Fitting a nanobody to the oxaloacetate decarboxylase alpha chain

A tyrosine on one of the target's strands offers a binder both an aromatic ring to lean against and a hydroxyl for hydrogen bonding. It belongs to a site of strands, loops and helix on the oxaloacetate decarboxylase alpha chain, of which this sequence may be one domain. The binder is a 112-residue nanobody. Nothing here is measured: structures are predicted, and each effect is judged from the predicted interface.

Target sequence: MSNKVETLGPVIGAFLKYEATPLTRVAATAAKGTKAGTFVDAPLRDGKKLLALTDEDGGKVLVQPHNCVIDLSLVKAADVNAAASTGGNLEGLKKDGDPYGIVYQGTPQA

Starting nanobody: EVQLVESGGGLVQAGGSLRLSCVASGIIIELNFMAWYRQPPGNERDWVATIHREHTFYADSVKGRFTVSRDNAKNTLYLQMNSLEPEDTATYYCWDGTNPIWGQGTLVTVSS

Predicted complex (target, then binder):
């Protein structure tokens, strides 16, 4: 299985650098106008957020809740800090992802 | 029955090396998203390293010192730990994120 399944949506590859399988991607409810690279609530994780891999379409964005590597280099540091369930910082966000195999790497934008 | 059993922990001097093993039974780990975590005394469990297929990823604190690997014939995950520091003292856990399943842990103590 290749690390990347996407044919065309250019923004998924900007954030999702590796995943064990695309079969665990899910559509998550998102407000109209939500942009890829921002964090959304995930129905499977009370109080913890996931990175939107796509712009909102039809009230949904695509997320990868399991076993992936997310590059934060195009994500705003303020959004990382706000998304962390504890600590208000990158380390708190990393701890949110660890139980689900979500590895956050890269330096968020100031 | 599905189990992950870690071994290889022990007491080692700072600057030393250890290799941890995690033997899996009841599952085949070759294609699974596998990781090592560690829990320092009195602290939360922290991610150390991940391997899936030929891809490896490391926490910044261990990058360059630790190497995760897998022997598919033995159905075993390894963590080679070099240049150990007292801050590496922790119980190390093997994790299979595909199932998911935790091992029982193996204690590593690094002394000055």
């Amino acid at each position: 299985m290749s690390n990347k399944v996407e044919t065309l949506g250019p923004v998924i590859g900007a954030f999702l650098k590796y995943e064990a399988t695309p079969l665990t991607r899910v559509a998550a409810t998102a407000a109209k106008g939500t942009k890829a690279g921002t964090f959304v609530d995930a129905p499977l994780r009370d109080g913890k957020k996931l990175l939107a891999l796509t712009d909102e379409d039809g009230g949904k964005v695509l997320v990868q809740p399991h076993n992936c590597v997310i590059d934060l280099s195009l994500v705003k540091a303020a959004d990382v800090n706000a998304a962390a369930s504890t600590g208000g910082n990158l380390e708190g966000l990393k701890k949110d992802g660890d139980p689900y195999g979500i590895v956050y790497q890269g330096t968020p934008q100031a | 029955e599905v189990q992950l059993v870690e071994s290889g922990g022990g007491l080692v001097q700072a600057g030393g090396s250890l290799r941890l093993s995690c033997v899996a039974s009841g599952i085949i780990i070759e294609l699974n998203f596998m990781a090592w975590y560690r829990q320092p005394p009195g602290n939360e469990r922290d991610w150390v390293a991940t391997i899936h297929r030929e891809h490896t990823f490391y926490a910044d604190s261990v990058k360059g010192r630790f190497t995760v690997s897998r022997d598919n014939a033995k159905n075993t995950l390894y963590l080679q730990m070099n240049s150990l520091e007292p801050e590496d003292t922790a119980t190390y856990y093997c994790w299979d994120g595909t199932n998911p399943i935790w091992g029982q842990g193996t204690l590593v103590t690094v002394s000055s």

Numbering runs sequentially along each chain and follows no antibody scheme. At the start, the target's Tyr18 is surrounded by the binder's Phe33 from CDR1 and His52, His55 and Phe57 from CDR2. The binder's framework meets target Asp98 and Val103, while its CDR3 meets target Asn67 and Gly101. Each round mutates the best design so far, called the parent, and all mutations are in the binder.

What does P100R do in CDR3? The design ranks higher and becomes the parent. The proline has no lasting contact with the target, whereas the long, polar arginine reaches target His66 and forms a hydrogen bond. Elsewhere, the backbone of binder Arg45 gains a hydrogen bond to target Lys95. Both additions may contribute.

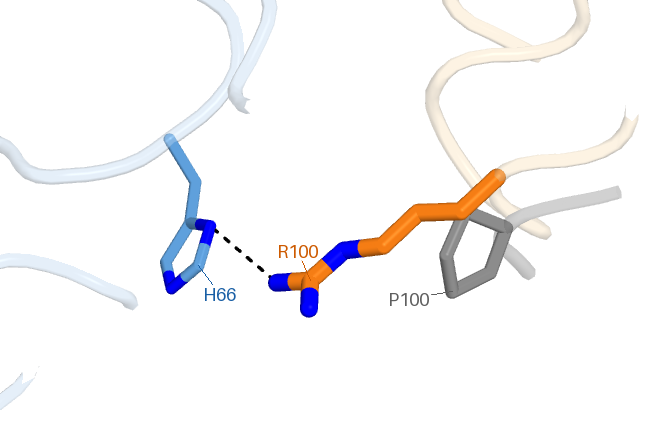
P100R is shown with target His66, with the old side chain in gray, the new one in orange and target residues in blue. Throughout, dashed lines are the polar contacts of just the one model drawn; the text counts only contacts that most of the models share.

How does R100N fare at the same position? It ranks far lower and is dropped. Where the parent's arginine bonds to target His66, the asparagine variant cannot be placed reliably on the target at all. Asparagine is polar but shorter and uncharged, so reach or charge may matter here.

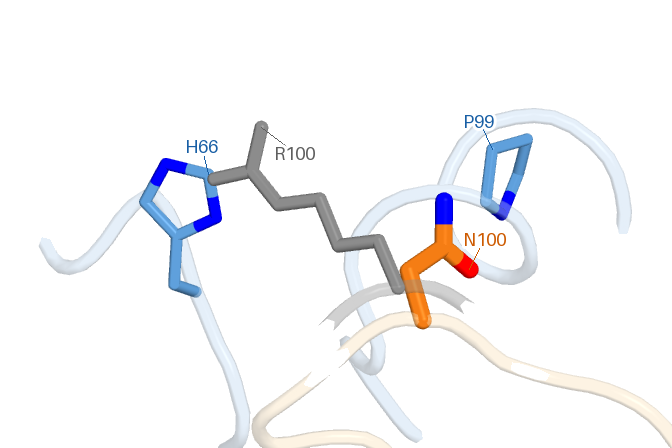
R100N is shown with target His66 and Pro99.

What happens when F33L in CDR1 is paired with Y58S in CDR2? The modelled interaction gets much weaker, so the parent stays. Binder Phe33 lies against target Tyr18, Ala20, Asn67 and Gly101, and binder Tyr58 hydrogen-bonds through its backbone to target Gln105. With both rings removed, no dependable binding mode emerges, and the two mutations cannot be judged separately.

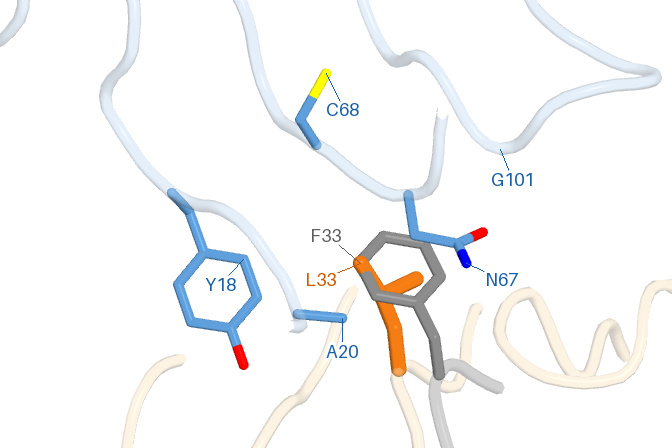
F33L is shown with target Tyr18, Ala20, Asn67, Cys68 and Gly101.

What is the effect of F57Y in CDR2? The variant ranks far lower and is set aside. The parent's phenylalanine rests on target Tyr18 and Val69, but with tyrosine the position of the whole binder becomes uncertain. The only addition is a hydroxyl, which suggests that this largely nonpolar spot lacks either room or a bonding partner for it.

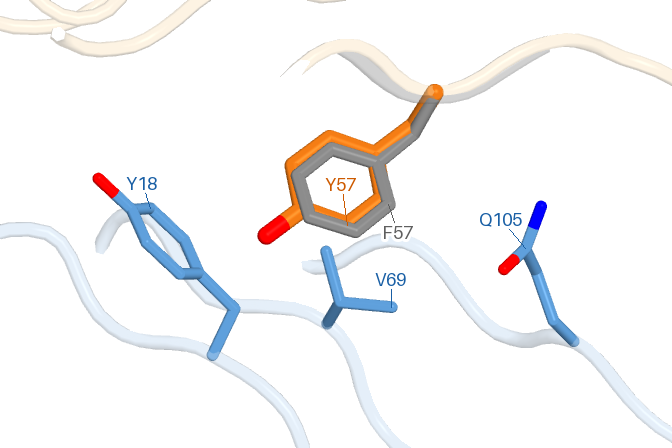
F57Y is shown with target Tyr18, Val69 and Gln105, with the variant laid onto the parent's pose.

Where do I28T and I29V, neighbors in CDR1, take the design? It ranks higher, and both mutations are carried forward. Neither position holds a persistent contact with the target before or after, so contacts do not explain the gain. Smaller side chains might let the loop settle differently, but neither mutation can be credited alone.

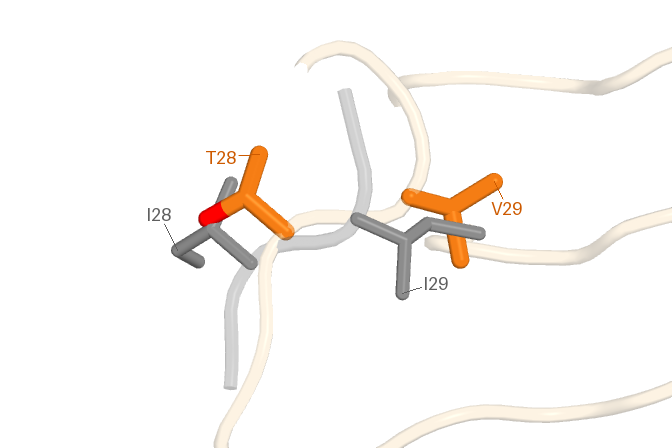
I28T and I29V are shown, with no target residue near enough to draw.

What follows from N99T in CDR3? The modelled interaction gets much stronger, making this the new parent. Neither asparagine nor threonine keeps hold of the target, but binder Trp95 now lies against target Tyr100, and binder Phe33 picks up target Gly101, a contact also seen in an earlier parent. The effect appears indirect: threonine's branched side chain restricts the backbone and may help CDR3 seat other residues.

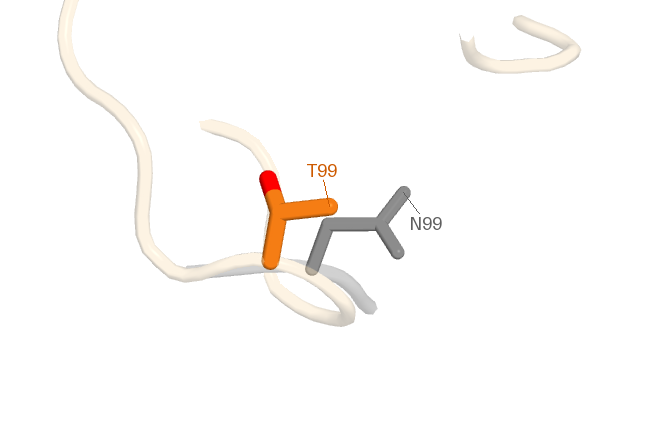
N99T is shown, with no target residue within drawing range.

How do Y58F in CDR2 and G97L in CDR3 perform together? They rank far lower, and neither is kept. In the parent, binder Tyr58 and Gly97 use their backbones to bond to target Gln105 and Asn67, respectively. The variant has no trustworthy placement. Adding a leucine side chain where the backbone approaches the target could cause crowding, though this round cannot separate that from the lost hydroxyl.

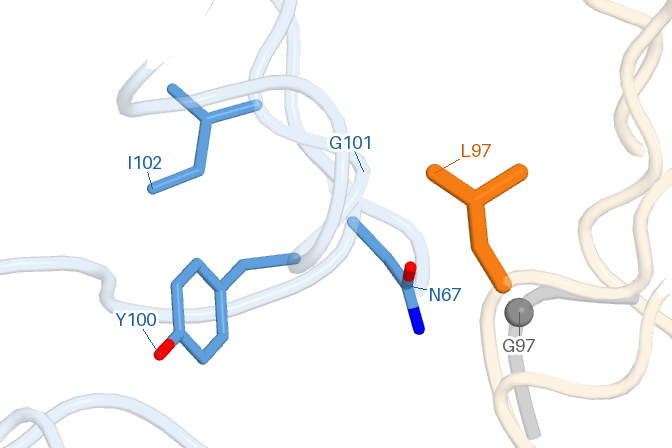
G97L is shown with target Asn67, Tyr100, Gly101 and Ile102, with the variant overlaid on the parent's pose.

What does R100P, which restores the starting residue, do to this parent? The design ranks far lower, so arginine stays. By now binder Arg100 rests against target Tyr100, despite sitting near the like charge of target Arg45. With proline, the prediction no longer settles on a convincing complex. Arginine's length and flat tip probably suit the tyrosine ring, although one lost contact hardly explains so large a drop.

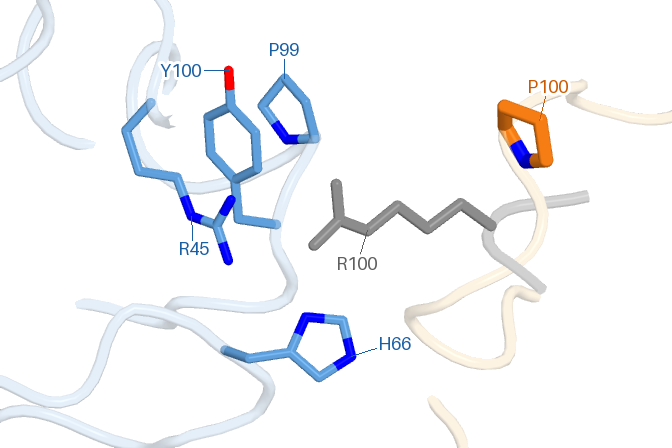
R100P is shown with target Arg45, His66, Pro99 and Tyr100.

What comes of placing two leucines in CDR3, G97L and R100L? The modelled interaction gets far weaker, and the pair is discarded. The parent's backbone bond from Gly97 to target Asn67 and its arginine contact with target Tyr100 give way to an unresolved arrangement. Leucine removes the positive charge near target Arg45, but any benefit is hidden, and either mutation could be responsible.

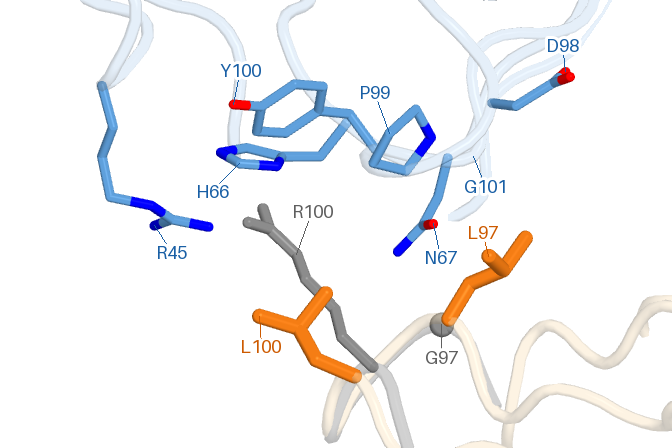
R100L and G97L are shown with target Arg45, His66, Asn67, Asp98, Pro99, Tyr100 and Gly101, with the variant laid onto the parent's pose.

And G97E by itself? It ranks far lower and is not retained. Glycine's backbone bonds to target Asn67, while the glutamate variant finds no reliable fit. Together with the leucine variants, this suggests that the position has little room for a side chain or needs a backbone shape that glycine adopts easily.

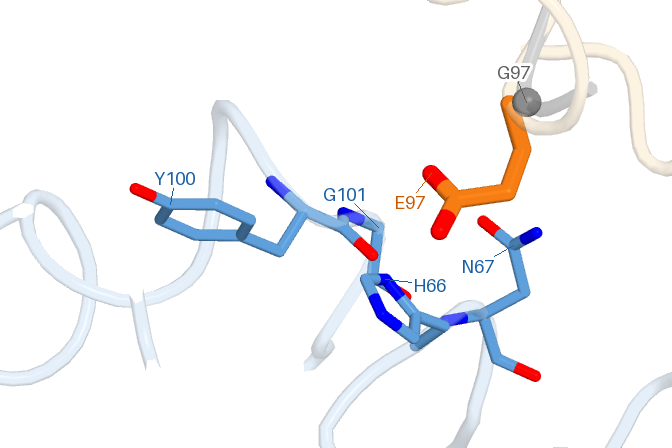
G97E is shown with target His66, Asn67, Tyr100 and Gly101, with the variant superimposed on the parent's pose.

How does the design respond to H52Y and H55R in CDR2? Its modelled interaction gets much weaker, and both histidines stay. Binder His52 hydrogen-bonds to target Tyr18 through backbone and side chain, and lies against that residue and target Ala20. Binder His55 also leans on Tyr18. The larger replacements leave the docking in doubt, perhaps by disturbing this close fit, but their separate effects are unknown.

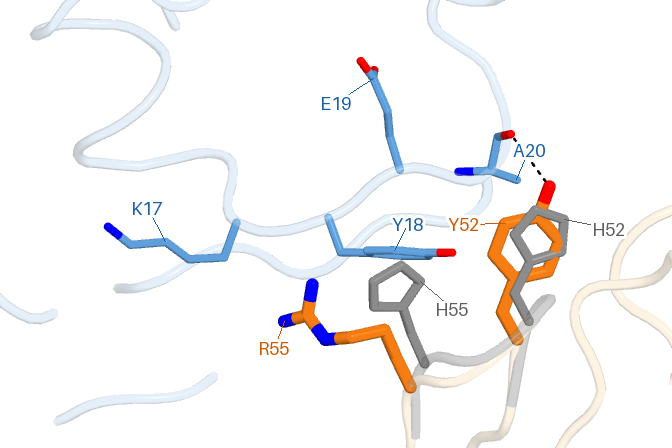
H52Y and H55R are shown with target Lys17, Tyr18, Glu19 and Ala20.

What does W95H bring to CDR3? The variant ranks far lower and is left behind. Tryptophan covers target Tyr100 and Gly101, whereas histidine meets target Pro99 instead. The salt bridge to target Lys95 also passes from binder Asp46 to binder Glu44. Glycine leaves the target's backbone exposed to a broad, flat ring, and the smaller, more polar histidine probably cannot cover the same surface.

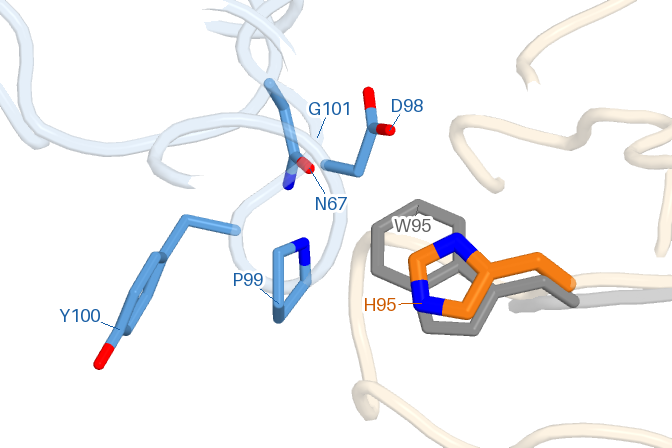
W95H is shown with target Asn67, Asp98, Pro99, Tyr100 and Gly101.

What if F33L is combined with Y58H? The modelled interaction gets far weaker, leaving the parent in place. Binder Leu33 keeps target Ala20 and Asn67 but loses the phenylalanine's contacts with Tyr18, Cys68 and Gly101. Binder His58 preserves the backbone bond to target Gln105. The contacts point toward position 33, where a ring spans more of the site, although no variant tests F33L alone.

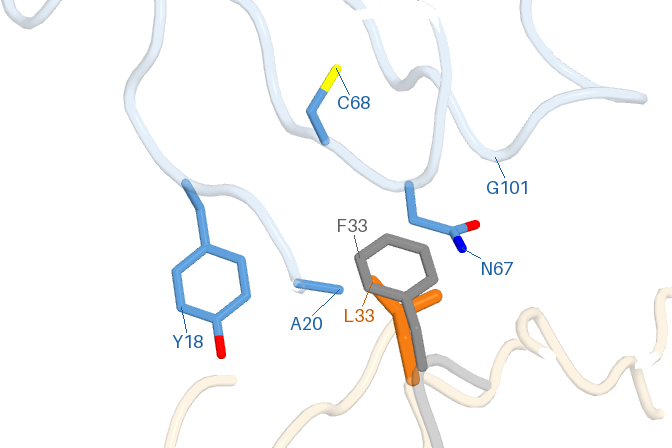
F33L is shown with target Tyr18, Ala20, Asn67, Cys68 and Gly101.

How does H52Y in CDR2 fare alongside T98E in CDR3? The pair ranks far lower and is dropped. In the parent, His52 bonds to target Tyr18 and Thr98 only grazes target Asn67. The variant yields no credible binding geometry. Both variants containing H52Y lose heavily, which casts suspicion on it, but each carries another mutation.

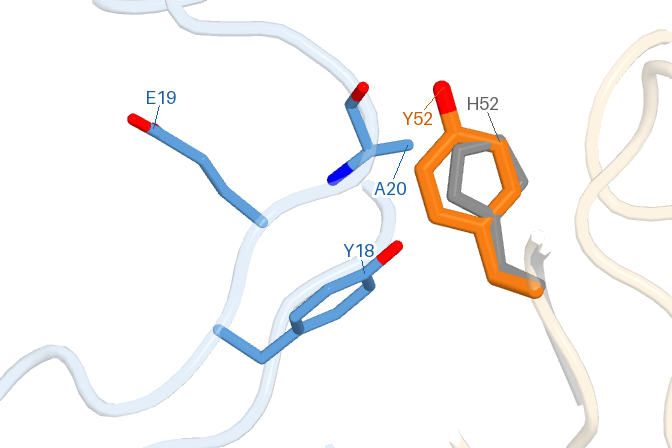
H52Y is shown with target Tyr18, Glu19 and Ala20, with the variant laid onto the parent's pose.

What is the result of F57V in CDR2? The modelled interaction gets much weaker, so phenylalanine remains. Its ring reaches target Tyr18 and Val69, while valine loses Tyr18 and only brushes Val69 and Gln105. Taken with F57Y, this suggests that the spot needs a full ring without a polar tip.

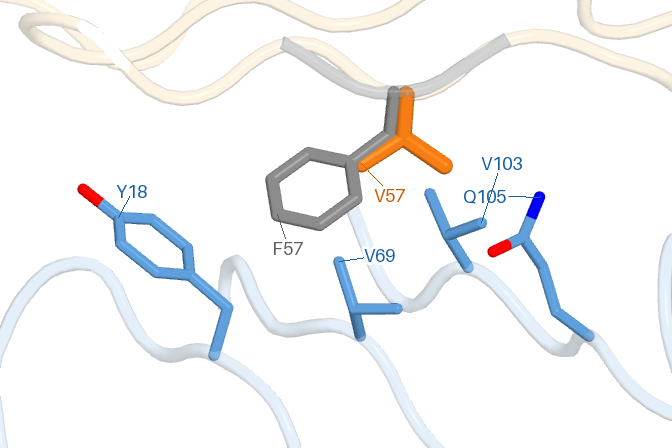
F57V is shown with target Tyr18, Val69, Val103 and Gln105.

What does Y58L do next door? The design ranks about the same, and the parent keeps its tyrosine. Leucine makes the same backbone hydrogen bond to target Gln105, which needs no particular side chain. This tolerance hints that the partner mutations drive the earlier losses involving position 58, though serine, phenylalanine and histidine are never tested alone there.

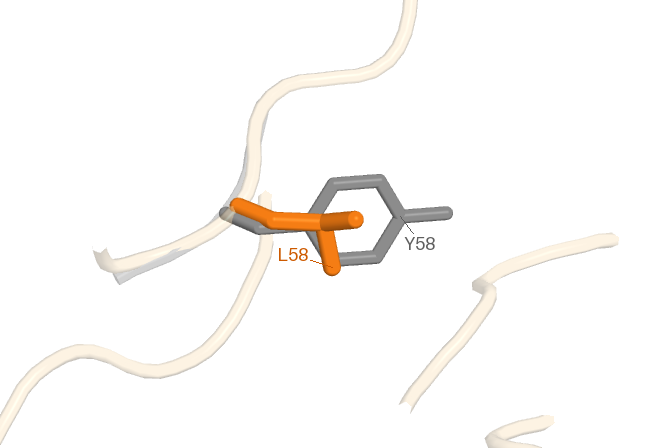
Y58L is shown, with no target residue close enough to include.

How does T98R affect CDR3? The variant ranks lower and is not taken forward. Threonine has a glancing contact with target Asn67, and arginine finds no lasting partner. So faint a contact explains little, and an effect on the shape of the loop is only a possibility.

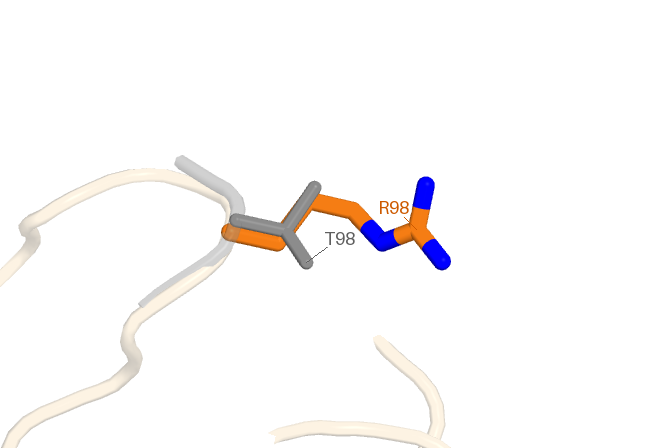
T98R is shown, with no target residue near enough to appear.

What happens with R53F in CDR2? The modelled interaction is essentially unchanged, and the parent stands. Arginine only skims target Tyr18, and phenylalanine does not engage the target consistently. Binder Trp47 gains contact with target Gln105, while binder His52 loses its backbone bond to Tyr18. These shifts may offset each other, and position 53 itself seems peripheral.

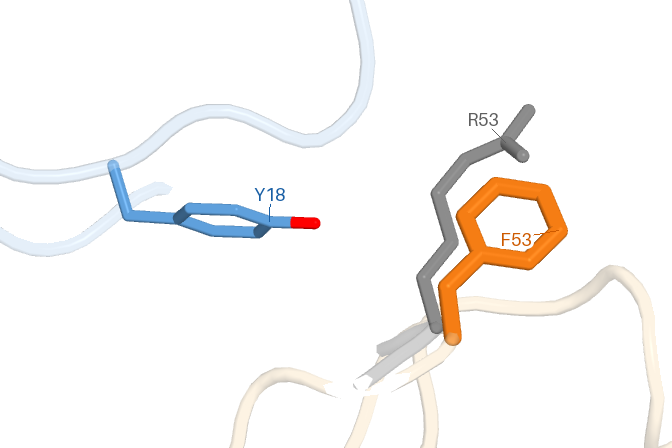
R53F is shown with target Tyr18.

The best design overall carries I28T, I29V, N99T and P100R. It ranks far higher than the start, and its interface is predicted with confidence.

Final nanobody: EVQLVESGGGLVQAGGSLRLSCVASGITVELNFMAWYRQPPGNERDWVATIHREHTFYADSVKGRFTVSRDNAKNTLYLQMNSLEPEDTATYYCWDGTTRIWGQGTLVTVSS

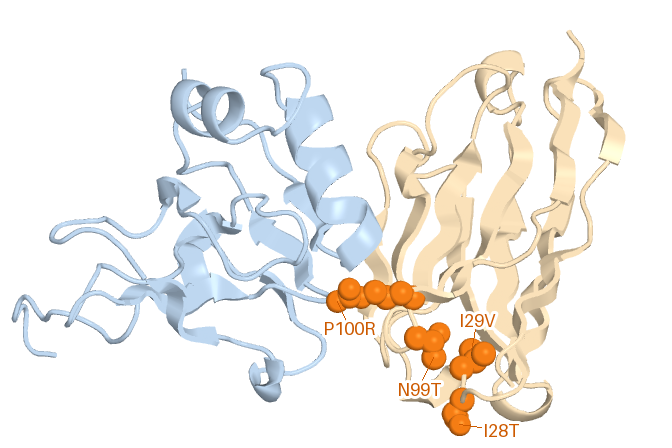
The whole final complex is shown with the target in pale blue, the binder in pale orange and the side chains that differ from the start as orange spheres.

The predictions favor a binder that surrounds target Tyr18 with closely fitted rings. The clearest need is phenylalanine at binder position 57, against Tyr18 and Val69, where both valine and tyrosine rank far lower. Binder Phe33, His52 and His55 complete the cluster and look worth keeping, though the evidence comes from paired mutations. Binder Tyr37, Asp46 and Trp47 meet target Asp98, Lys95 and Val103, respectively, but their side chains are untested.

In CDR3, the predictions favor a broad tryptophan at 95 over target Tyr100 and Gly101, glycine at 97 for the backbone bond to target Asn67, and a long arginine at 100 beside target Tyr100. Threonine is preferred to arginine at 98 and to asparagine at 99, and Thr28 with Val29 helps in CDR1 without any steady contact. Position 58 accepts leucine and position 53 accepts phenylalanine. The changes to avoid are shrinking the rings that cover the target, adding a hydroxyl at 57, putting a bulky side chain at 97 and replacing the arginine at 100 with a shorter residue.